What a nanobody needs to bind a tRNA intron endonuclease domain

The surface this nanobody covers is a patch of short helices with loops alongside, including the acidic start of the target's chain. The target is a tRNA intron endonuclease catalytic domain-containing protein from Desulfurococcaceae, and the sequence may be just one domain of it. All structures and binding outcomes here are computed predictions, and none comes from an experiment.

Target sequence: MGEDRTYTVKIVAVEDGRILVEGDPYLFKDLRIGLKPPSTNNYILDIAEVAYIIYSGAGKVLDEMGRELSLEDVFARYSRSKYDWVKFSVFVDLRNRGRVARVGYSENVLLVEFGSRKFAVYVAEENSPLKSGDILVWVDKALMKGYEPVLALVDAHGDVTYYTLRTQKLEDLKV

Starting nanobody: EVQLVESGGGVVQPGGSLRLSCVASRISVSSRAMAWYRQTPGNQRDWLATIPNTGSISYADSVKGRFTVSRDNAKNTVYLQMNSLRPEDTALYYCRDNARNYWGQGTLVTVSS

Structure prediction before any mutation:
């Protein structure tokens, strides 16, 4: 009896935080990750999606020279944003909670659909400073795109807490 | 090929308990994020609980405190202990290798007086 099938995914190029990979289309459909541009046979993955292939046990990832990468290697060699490891942590947490997280429109956002509701989940480390101006921009952008804004905070143990973000005018509050 | 086989479903009165089993072949449950879902007719499958590769077990709010997930590596089996069952828990219960989208065939639980 053969062991569980593991797929091999090869990184072929990295451009502006996008990771081009070669691999079996069935894997990407099964994991519900990646984007296939019409003009190529390669898939485009976010670093969180590359890490998810390894985390899930569904495959191994090779660098451009054919060397196998550990989960740690992926972030050490390919991370380009302070949000990357936090985004991966939230990606995994959402998936483990039965929600199909997908990479979003900004480096710090994941998208989740649940029933008829759409959420834009902004990721941050617990205890990292957050500027109030950034939060306002995040809320405005999510609402403009038709998403309900959520903040996901990841603590030092990797536990994730989710907060709904809302703005109210002071004159609308009752005392 | 990977197979997940659920068992332990049946008919039980409200307030009762059942223990579901999911026996896996060709994967090790200790190295996978294994999950339980349930489905009522005409609805999508609802996530209930996940016992991850590493980290804390997660539960849906609707079952937290009543359901417990565990695994037995020697038997390559994942369990769902269901206590304080309610009529709304009536459903077809599925085991899943959550990341690989491998599903079992399901086991039926009916909670009725």
């Amino acid at each position: 009896m053969g062991e569980d099938r593991t797929y091999t995914v090869k990184i072929v190029a990295v451009e502006d935080g996008r990771i081009l990979v070669e691999g079996d289309p069935y894997l990407f459909k099964d994991l519900r990750i990646g984007l296939k541009p019409p003009s190529t046979n390669n898939y485009i993955l976010d670093i969180a999606e590359v890490a998810y292939i390894i985390y899930s046990g569904a495959g191994k990832v090779l660098d451009e020279m054919g060397r196998e990468l550990s989960l740690e290697d992926v972030f050490a060699r390919y991370s380009r944003s302070k949000y990357d490891w936090v985004k991966f942590s939230v990606f995994v947490d959402l998936r483990n909670r039965g929600r199909v997280a997908r990479v979003g429109y900004s480096e710090n956002v994941l998208l989740v659909e649940f029933g008829s509701r759409k959420f834009a989940v902004y990721v941050a480390e617990e205890n990292s400073p957050l500027k109030s101006g950034d939060i306002l921009v995040w809320v405005d952008k999510a609402l403009m795109k038709g998403y309900e804004p959520v903040l996901a905070l990841v603590d030092a143990h990797g536990d994730v807490t989710y907060y709904t973000l809302r703005t109210q005018k002071l004159e609308d509050l009752k005392v | 090929e990977v197979q997940l086989v659920e068992s332990g479903g049946g008919v039980v009165q409200p307030g009762g308990s059942l223990r579901l089993s999911c026996v896996a072949s060709r994967i090790s449950v200790s190295s996978r994020a294994m999950a339980w879902y349930r489905q009522t007719p005409g609805n999508q499958r609802d996530w209930l609980a996940t016992i991850p590769n590493t980290g804390s077990i997660s539960y849906a709010d609707s079952v937290k405190g009543r359901f417990t997930v565990s695994r037995d590596n020697a038997k390559n089996t994942v369990y769902l202990q269901m206590n304080s069952l309610r009529p709304e828990d009536t459903a077809l219960y599925y085991c899943r290798d959550n990341a690989r989208n491998y599903w079992g065939q399901g086991t039926l639980v009916t909670v009725s007086s």

Residues are numbered sequentially along each chain, without an antibody numbering scheme. At the start, binder Arg32 (in the loop CDR1) and Arg100 (CDR3) form salt bridges with target Asp4. Binder Trp47 and Thr50 hold target Asn96, while binder Ala99 rests on target Tyr52 and Ser56. Every substitution is in the binder, and each variant is built from and compared with the running best.

1. What does p.Arg26Trp do in CDR1? Predicted affinity increases, and the variant becomes the running best. The arginine only grazes target Gly2 and Asp4, whereas the tryptophan lies against target Met1 and Gly2. Its broad ring probably gives the start of the chain more surface to rest on.

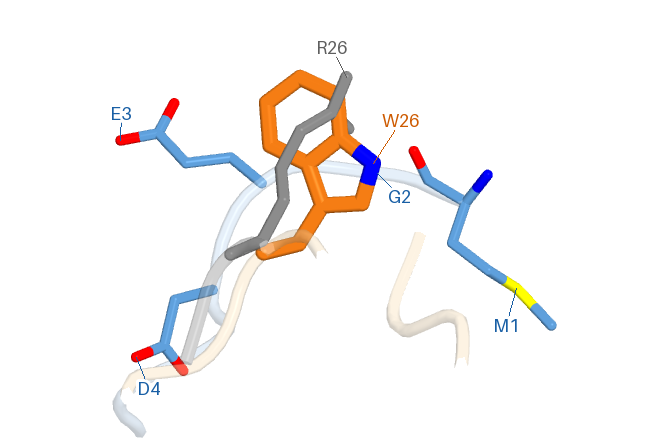
Position 26 in p.Arg26Trp beside target Met1, Gly2, Glu3 and Asp4, with the old side chain gray, the new one orange and target residues blue. Here and below, any dashes link polar atoms that lie close in one sampled model; the text follows the consensus of the predictions, so the two can differ.

2. How does p.Ala99Pro fare in CDR3? It is a poorer predicted binder. Alanine touches target Tyr52 and makes a backbone hydrogen bond to target Arg32. Proline contacts target Leu31, Tyr52 and Ser56 but loses that bond, perhaps because it has no backbone NH. The pose shifts, and binder Arg32 lets go of target Gly57.

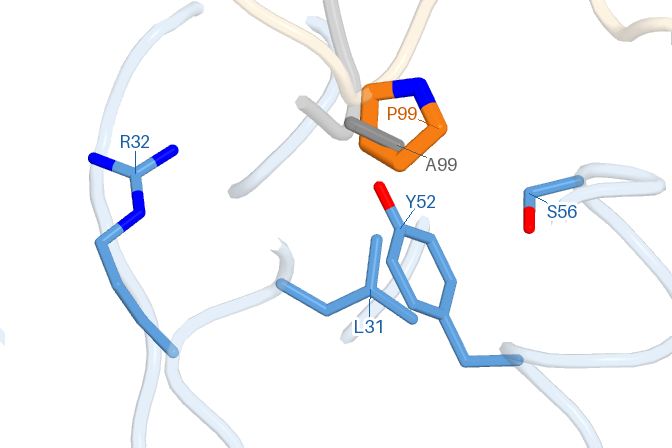
The site of p.Ala99Pro, with target Leu31, Arg32, Tyr52 and Ser56.

3. And p.Ala99Gly at the same position? The result is a large predicted loss, with no reliable pose. Glycine removes the methyl group beside target Tyr52 and loosens the backbone, either of which could unsettle the loop.

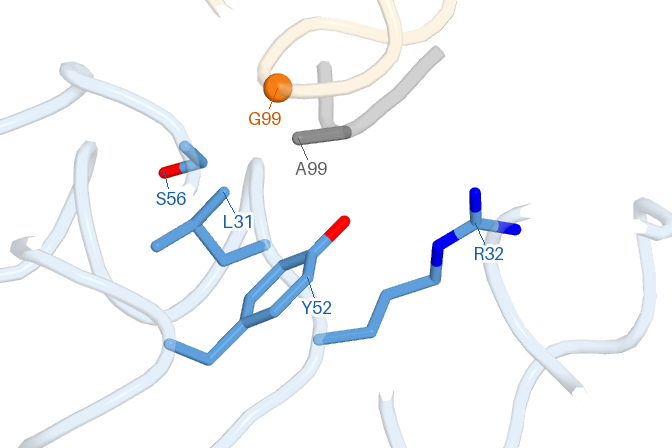
Target Leu31, Arg32, Tyr52 and Ser56 around p.Ala99Gly.

4. What comes of p.Trp26Ile, p.Asn53His and p.Tyr102Thr, one in each CDR? The variant falls far behind in the prediction and has no dependable placement. Binder Trp26 had lain on target Met1 and Gly2, Asn53 had bonded to the backbone of target Tyr55, and Tyr102 had brushed target Asp30. No single substitution can be blamed.

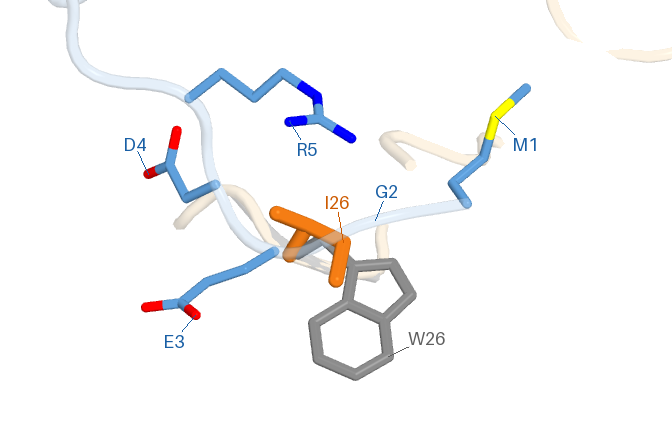
A view of p.Trp26Ile, laid onto the earlier pose, with target Met1 through Arg5.

5. What about p.Arg32Lys and p.Ala33Ser in CDR1, with p.Ala99Val? Predicted affinity decreases sharply, and the pose is uncertain. Lysine keeps the charge but may not span target Asp4 and Gly57 as arginine does. Valine might crowd target Tyr52, and serine adds polarity near target Tyr55 and Asn96. These effects cannot be separated.

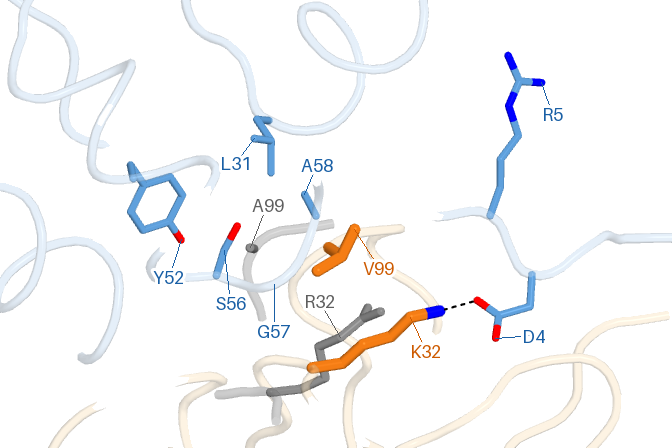
The substitutions p.Ala99Val and p.Arg32Lys near target Asp4, Tyr52, Ser56 and Gly57.

6. Where does p.Thr54Tyr in CDR2 lead? It brings a predicted gain and becomes the running best. Threonine hardly reaches target Tyr55, but tyrosine settles against it, and this added nonpolar contact plausibly helps. Binder Ala99 also gains contact with target Ser56, while binder Trp26 leaves target Met1.

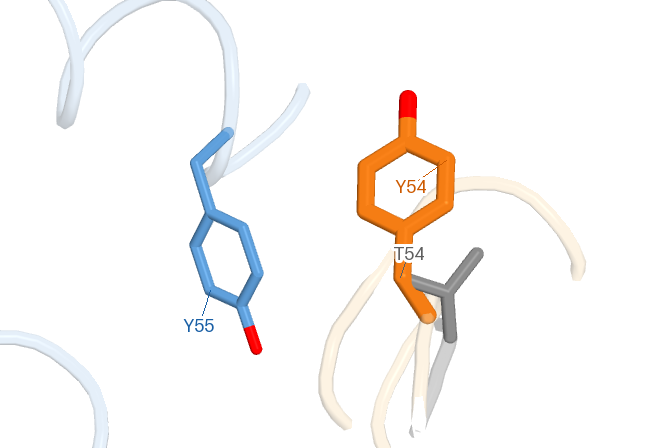
Target Tyr55 next to p.Thr54Tyr.

7. How does CDR1 respond to p.Ser28Ile? The variant is a much poorer predicted binder, with no settled pose. Serine only skims target Asp4, so the contacts explain little. A branched, greasy side chain may sit badly beside that acid.

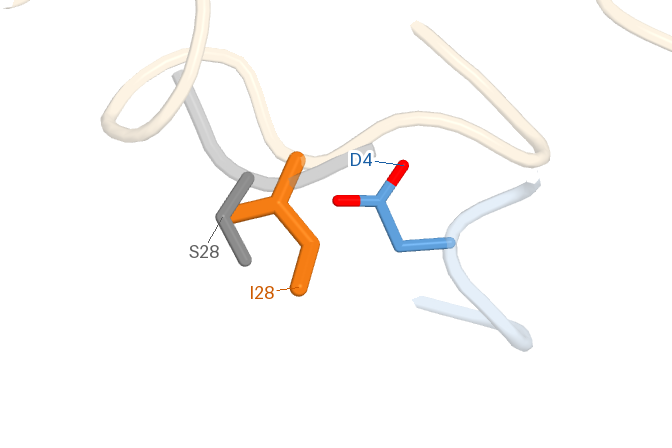
The site of p.Ser28Ile, with target Asp4.

8. What happens with p.Trp26Arg, p.Pro52Ile in CDR2 and p.Asn98Leu in CDR3? Predicted affinity drops steeply, and no convincing pose emerges. Binder Trp26 had touched target Gly2 and bonded backbone to backbone with target Arg5, while Asn98 had bonded to the backbone of target Arg95. Binder Pro52, only lightly touching target Tyr55 and Asn96, may brace its loop. The cause is unresolved.

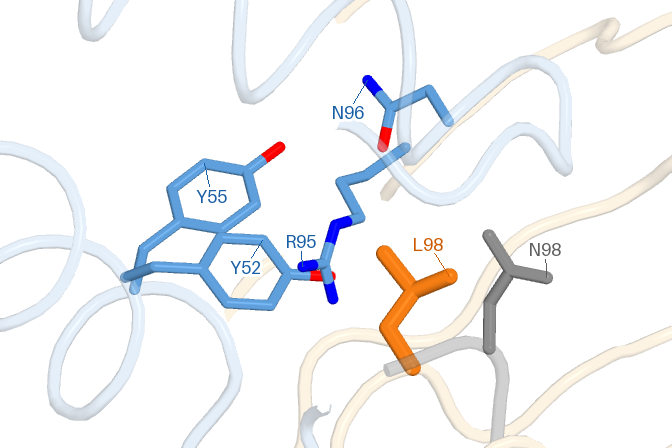
Target Tyr52, Tyr55, Arg95 and Asn96 around p.Asn98Leu.

9. What is the effect of p.Thr50His in CDR2? A large predicted loss follows, without a trustworthy pose. Threonine fits against target Asn96 and hydrogen-bonds to its backbone. Histidine's ring is probably too big for that arrangement.

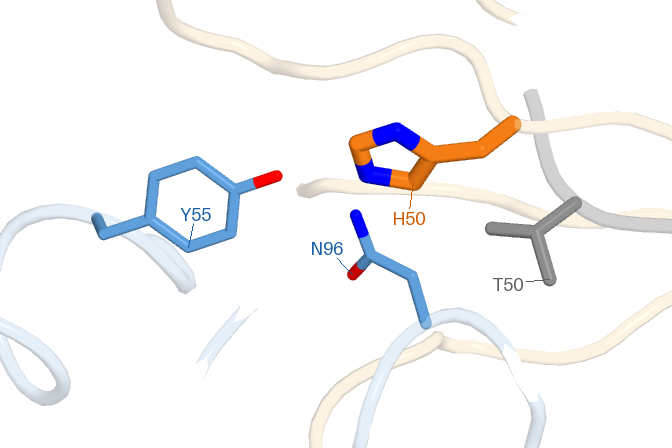
The substitution p.Thr50His beside target Tyr55 and Asn96.

10. How does p.Asn53Phe compare, also in CDR2? It comes out far behind in the prediction, and its placement is unclear. Asparagine lies against target Tyr55 and hydrogen-bonds to both its backbone and its side chain. Phenylalanine's ring can make neither bond, which likely matters.

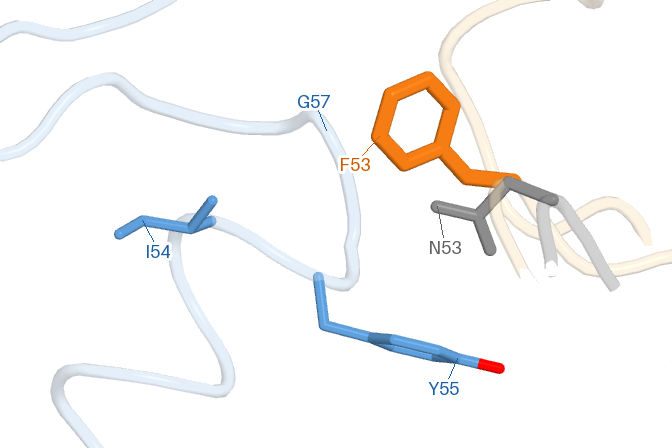
Target Ile54, Tyr55 and Gly57 around p.Asn53Phe.

11. What does p.Tyr54Val do? Predicted affinity decreases greatly. Tyrosine rests on target Tyr55, whereas valine makes only glancing contact with target Ile54, Tyr55 and Leu71. In this setting it seems too short to replace the ring.

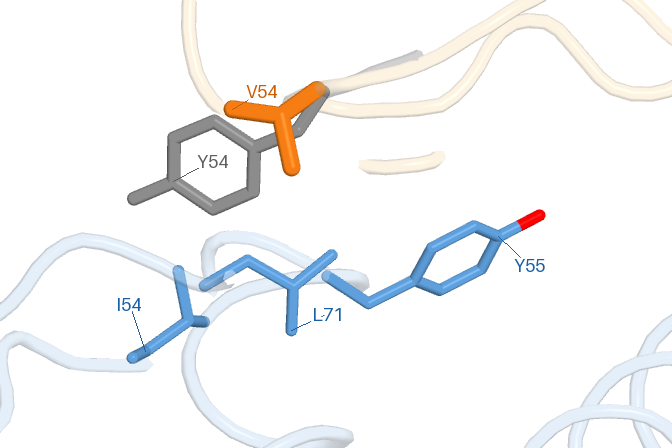
A view of p.Tyr54Val with target Ile54, Tyr55 and Leu71, the old binder laid onto the new pose.

12. What results from p.Ser31Thr and p.Arg32Tyr in CDR1, with p.Ser58Tyr in CDR2? This is a far poorer predicted binder, lacking a reliable pose. Both serines had touched the target only faintly, but tyrosine cannot replace binder Arg32's salt bridge to target Asp4. That is one possible cause, as is the added bulk near target Asn96.

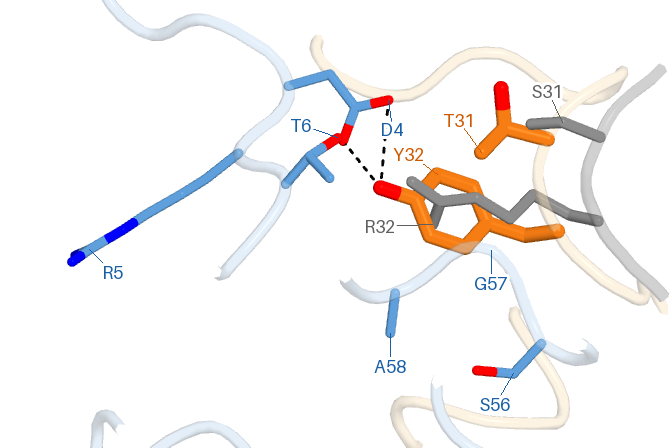
The substitutions p.Arg32Tyr and p.Ser31Thr near target Asp4, Ser56 and Gly57.

13. How does p.Ala33His fare on its own? It gives a heavy predicted loss and no clear pose. Alanine sits just within reach of target Tyr55 and Asn96, in a gap that may be too narrow for a ring.

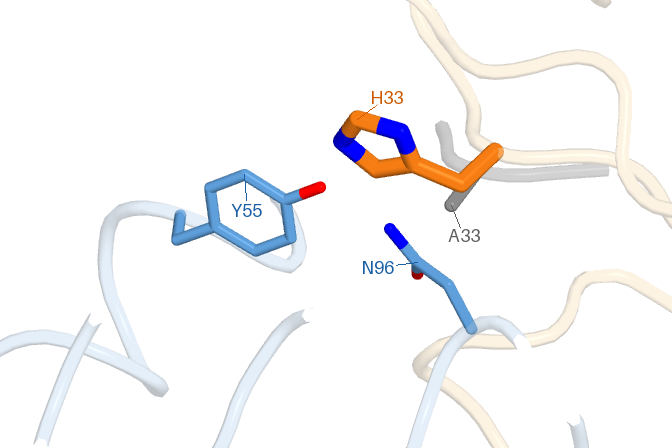
Target Tyr55 and Asn96 beside p.Ala33His.

14. What about p.Ser31Thr and p.Ala33Arg, with p.Asp97Trp in CDR3? The variant lands far behind in the prediction, with its pose undetermined. Arginine could overfill the same gap by target Tyr55 and Asn96. Binder Asp97 has no lasting target contact, but tryptophan there might reshape CDR3, and the change at 31 may also contribute.

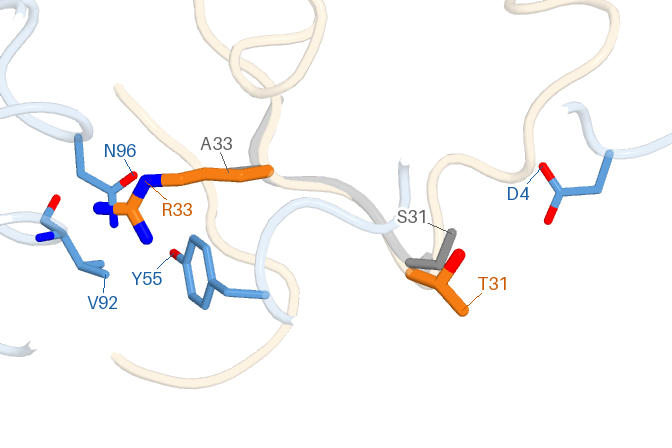
A view of p.Ala33Arg and p.Ser31Thr, laid onto the earlier pose, with target Asp4, Tyr55, Val92 and Asn96.

15. What does p.Asn101Tyr bring to CDR3? Predicted affinity falls a long way. Tyrosine keeps asparagine's backbone bonds to target Asp30 and its contact with target Asp30 and Arg32. Binder Asn53 loses a hydrogen bond to target Tyr55, but the contacts do not explain so large a drop.

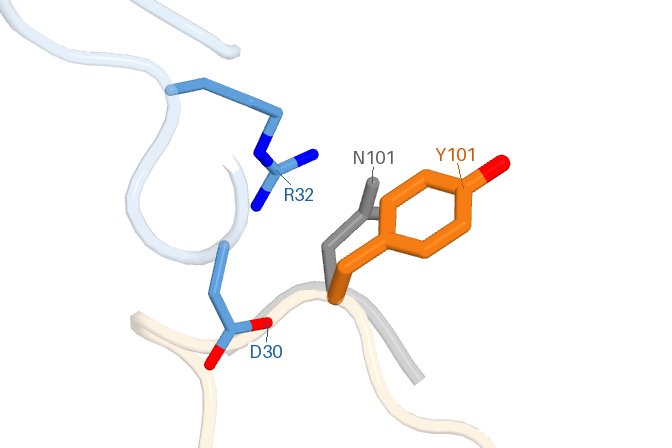
The site of p.Asn101Tyr, with target Asp30 and Arg32.

16. How do p.Trp26Arg, p.Tyr54Val and p.Asn98Leu behave together? The variant is a better predicted binder and becomes the running best. The pose shifts, and binder Val54 now nestles against hydrophobic target Ile54 and Leu71. Binder Arg26 only brushes target Gly2 to Asp4, and Leu98 gives up the bond to target Arg95 for faint contact with target Leu31, Tyr52 and Asn96. Binder Ala33 gains a backbone bond with target Ser56, and binder Tyr37 bonds to the backbone of target Asn96 in place of Trp47 and Thr50. Each substitution has already appeared in a losing variant, so the gain probably depends on the combination and its new pose.

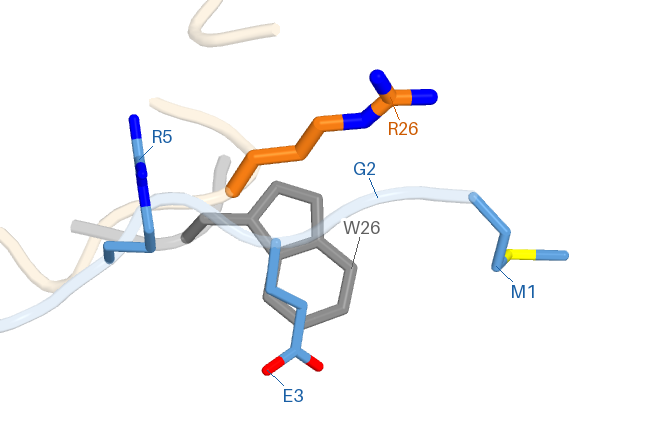
Target Met1, Gly2, Glu3 and Arg5 around p.Trp26Arg.

17. What follows from p.Arg32Lys, p.Ala33Glu and p.Tyr102Lys? The predicted loss is large. Binder Lys32 forms a salt bridge with target Asp4, Glu33 hydrogen-bonds to target Tyr52, and position 102 stays clear of the target. However, binder Ala99 loses target Ser56 and Ala58, and binder Arg96 nears the like-charged target Arg32. Burying glutamate between target Tyr52 and Tyr55 may also be costly, though no substitution is tested alone.

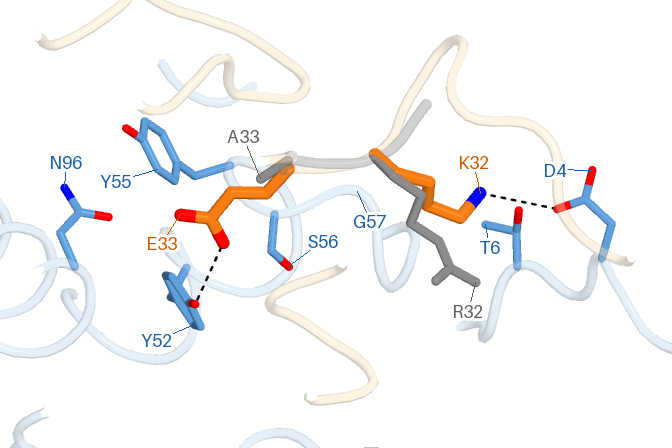
The substitutions p.Ala33Glu and p.Arg32Lys near target Asp4, Tyr52, Tyr55 and Ser56.

18. What does p.Leu98Ile do? Predicted affinity is essentially unchanged, and the running best stays. Both isomers only graze target Tyr52 and Asn96, so their shapes probably matter little.

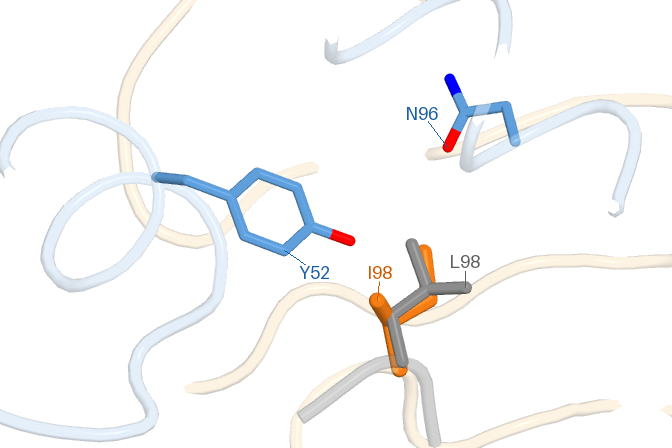
Target Tyr52 and Asn96 beside p.Leu98Ile.

The overall best is variant 16, a far better predicted binder than the start, with a confidently modelled interface. Because position 26 returns to arginine, it differs from the start only by p.Thr54Val and p.Asn98Leu.

Final nanobody: EVQLVESGGGVVQPGGSLRLSCVASRISVSSRAMAWYRQTPGNQRDWLATIPNVGSISYADSVKGRFTVSRDNAKNTVYLQMNSLRPEDTALYYCRDLARNYWGQGTLVTVSS

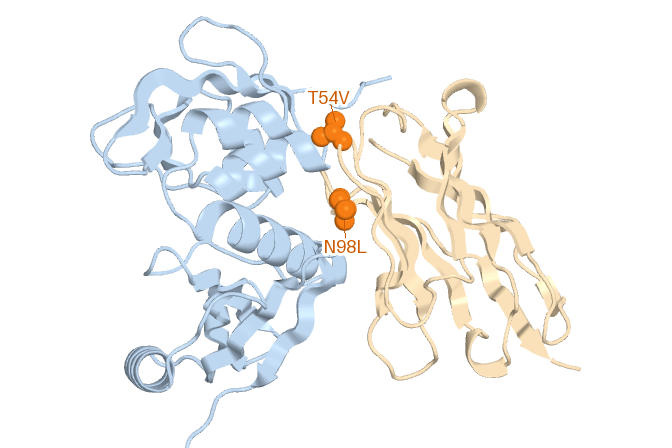
The whole final complex, with the target pale blue, the binder pale orange and side chains that differ from the start as orange spheres.

The predictions favor a close fit to the target stretch from Ile54 to Ala58. Binder positions 33 and 99 suit alanine, both against target Ser56, and position 53 suits asparagine, which hydrogen-bonds to the target backbone. Position 54 does well with nonpolar contact: tyrosine on target Tyr55 in the earlier pose, or valine on target Ile54 and Leu71 in the shifted one, alongside Arg26 and Leu98. Isoleucine serves about equally at 98.

Target Asn96 is held by a compact threonine at binder position 50, with framework Tyr37 and Trp47. Binder Arg32 rests on target Gly57, and every variant replacing it loses, although always with other substitutions. Binder Arg100 and Lys64 pair with target Asp30 and Asp159, but neither is varied.

The predictions argue against histidine at binder positions 33 and 50, phenylalanine at 53, glycine or proline at 99, isoleucine at 28, tyrosine at 101, and swapping Tyr54 for valine on its own. They favor keeping the central side chains small and judging each substitution together with the pose it produces.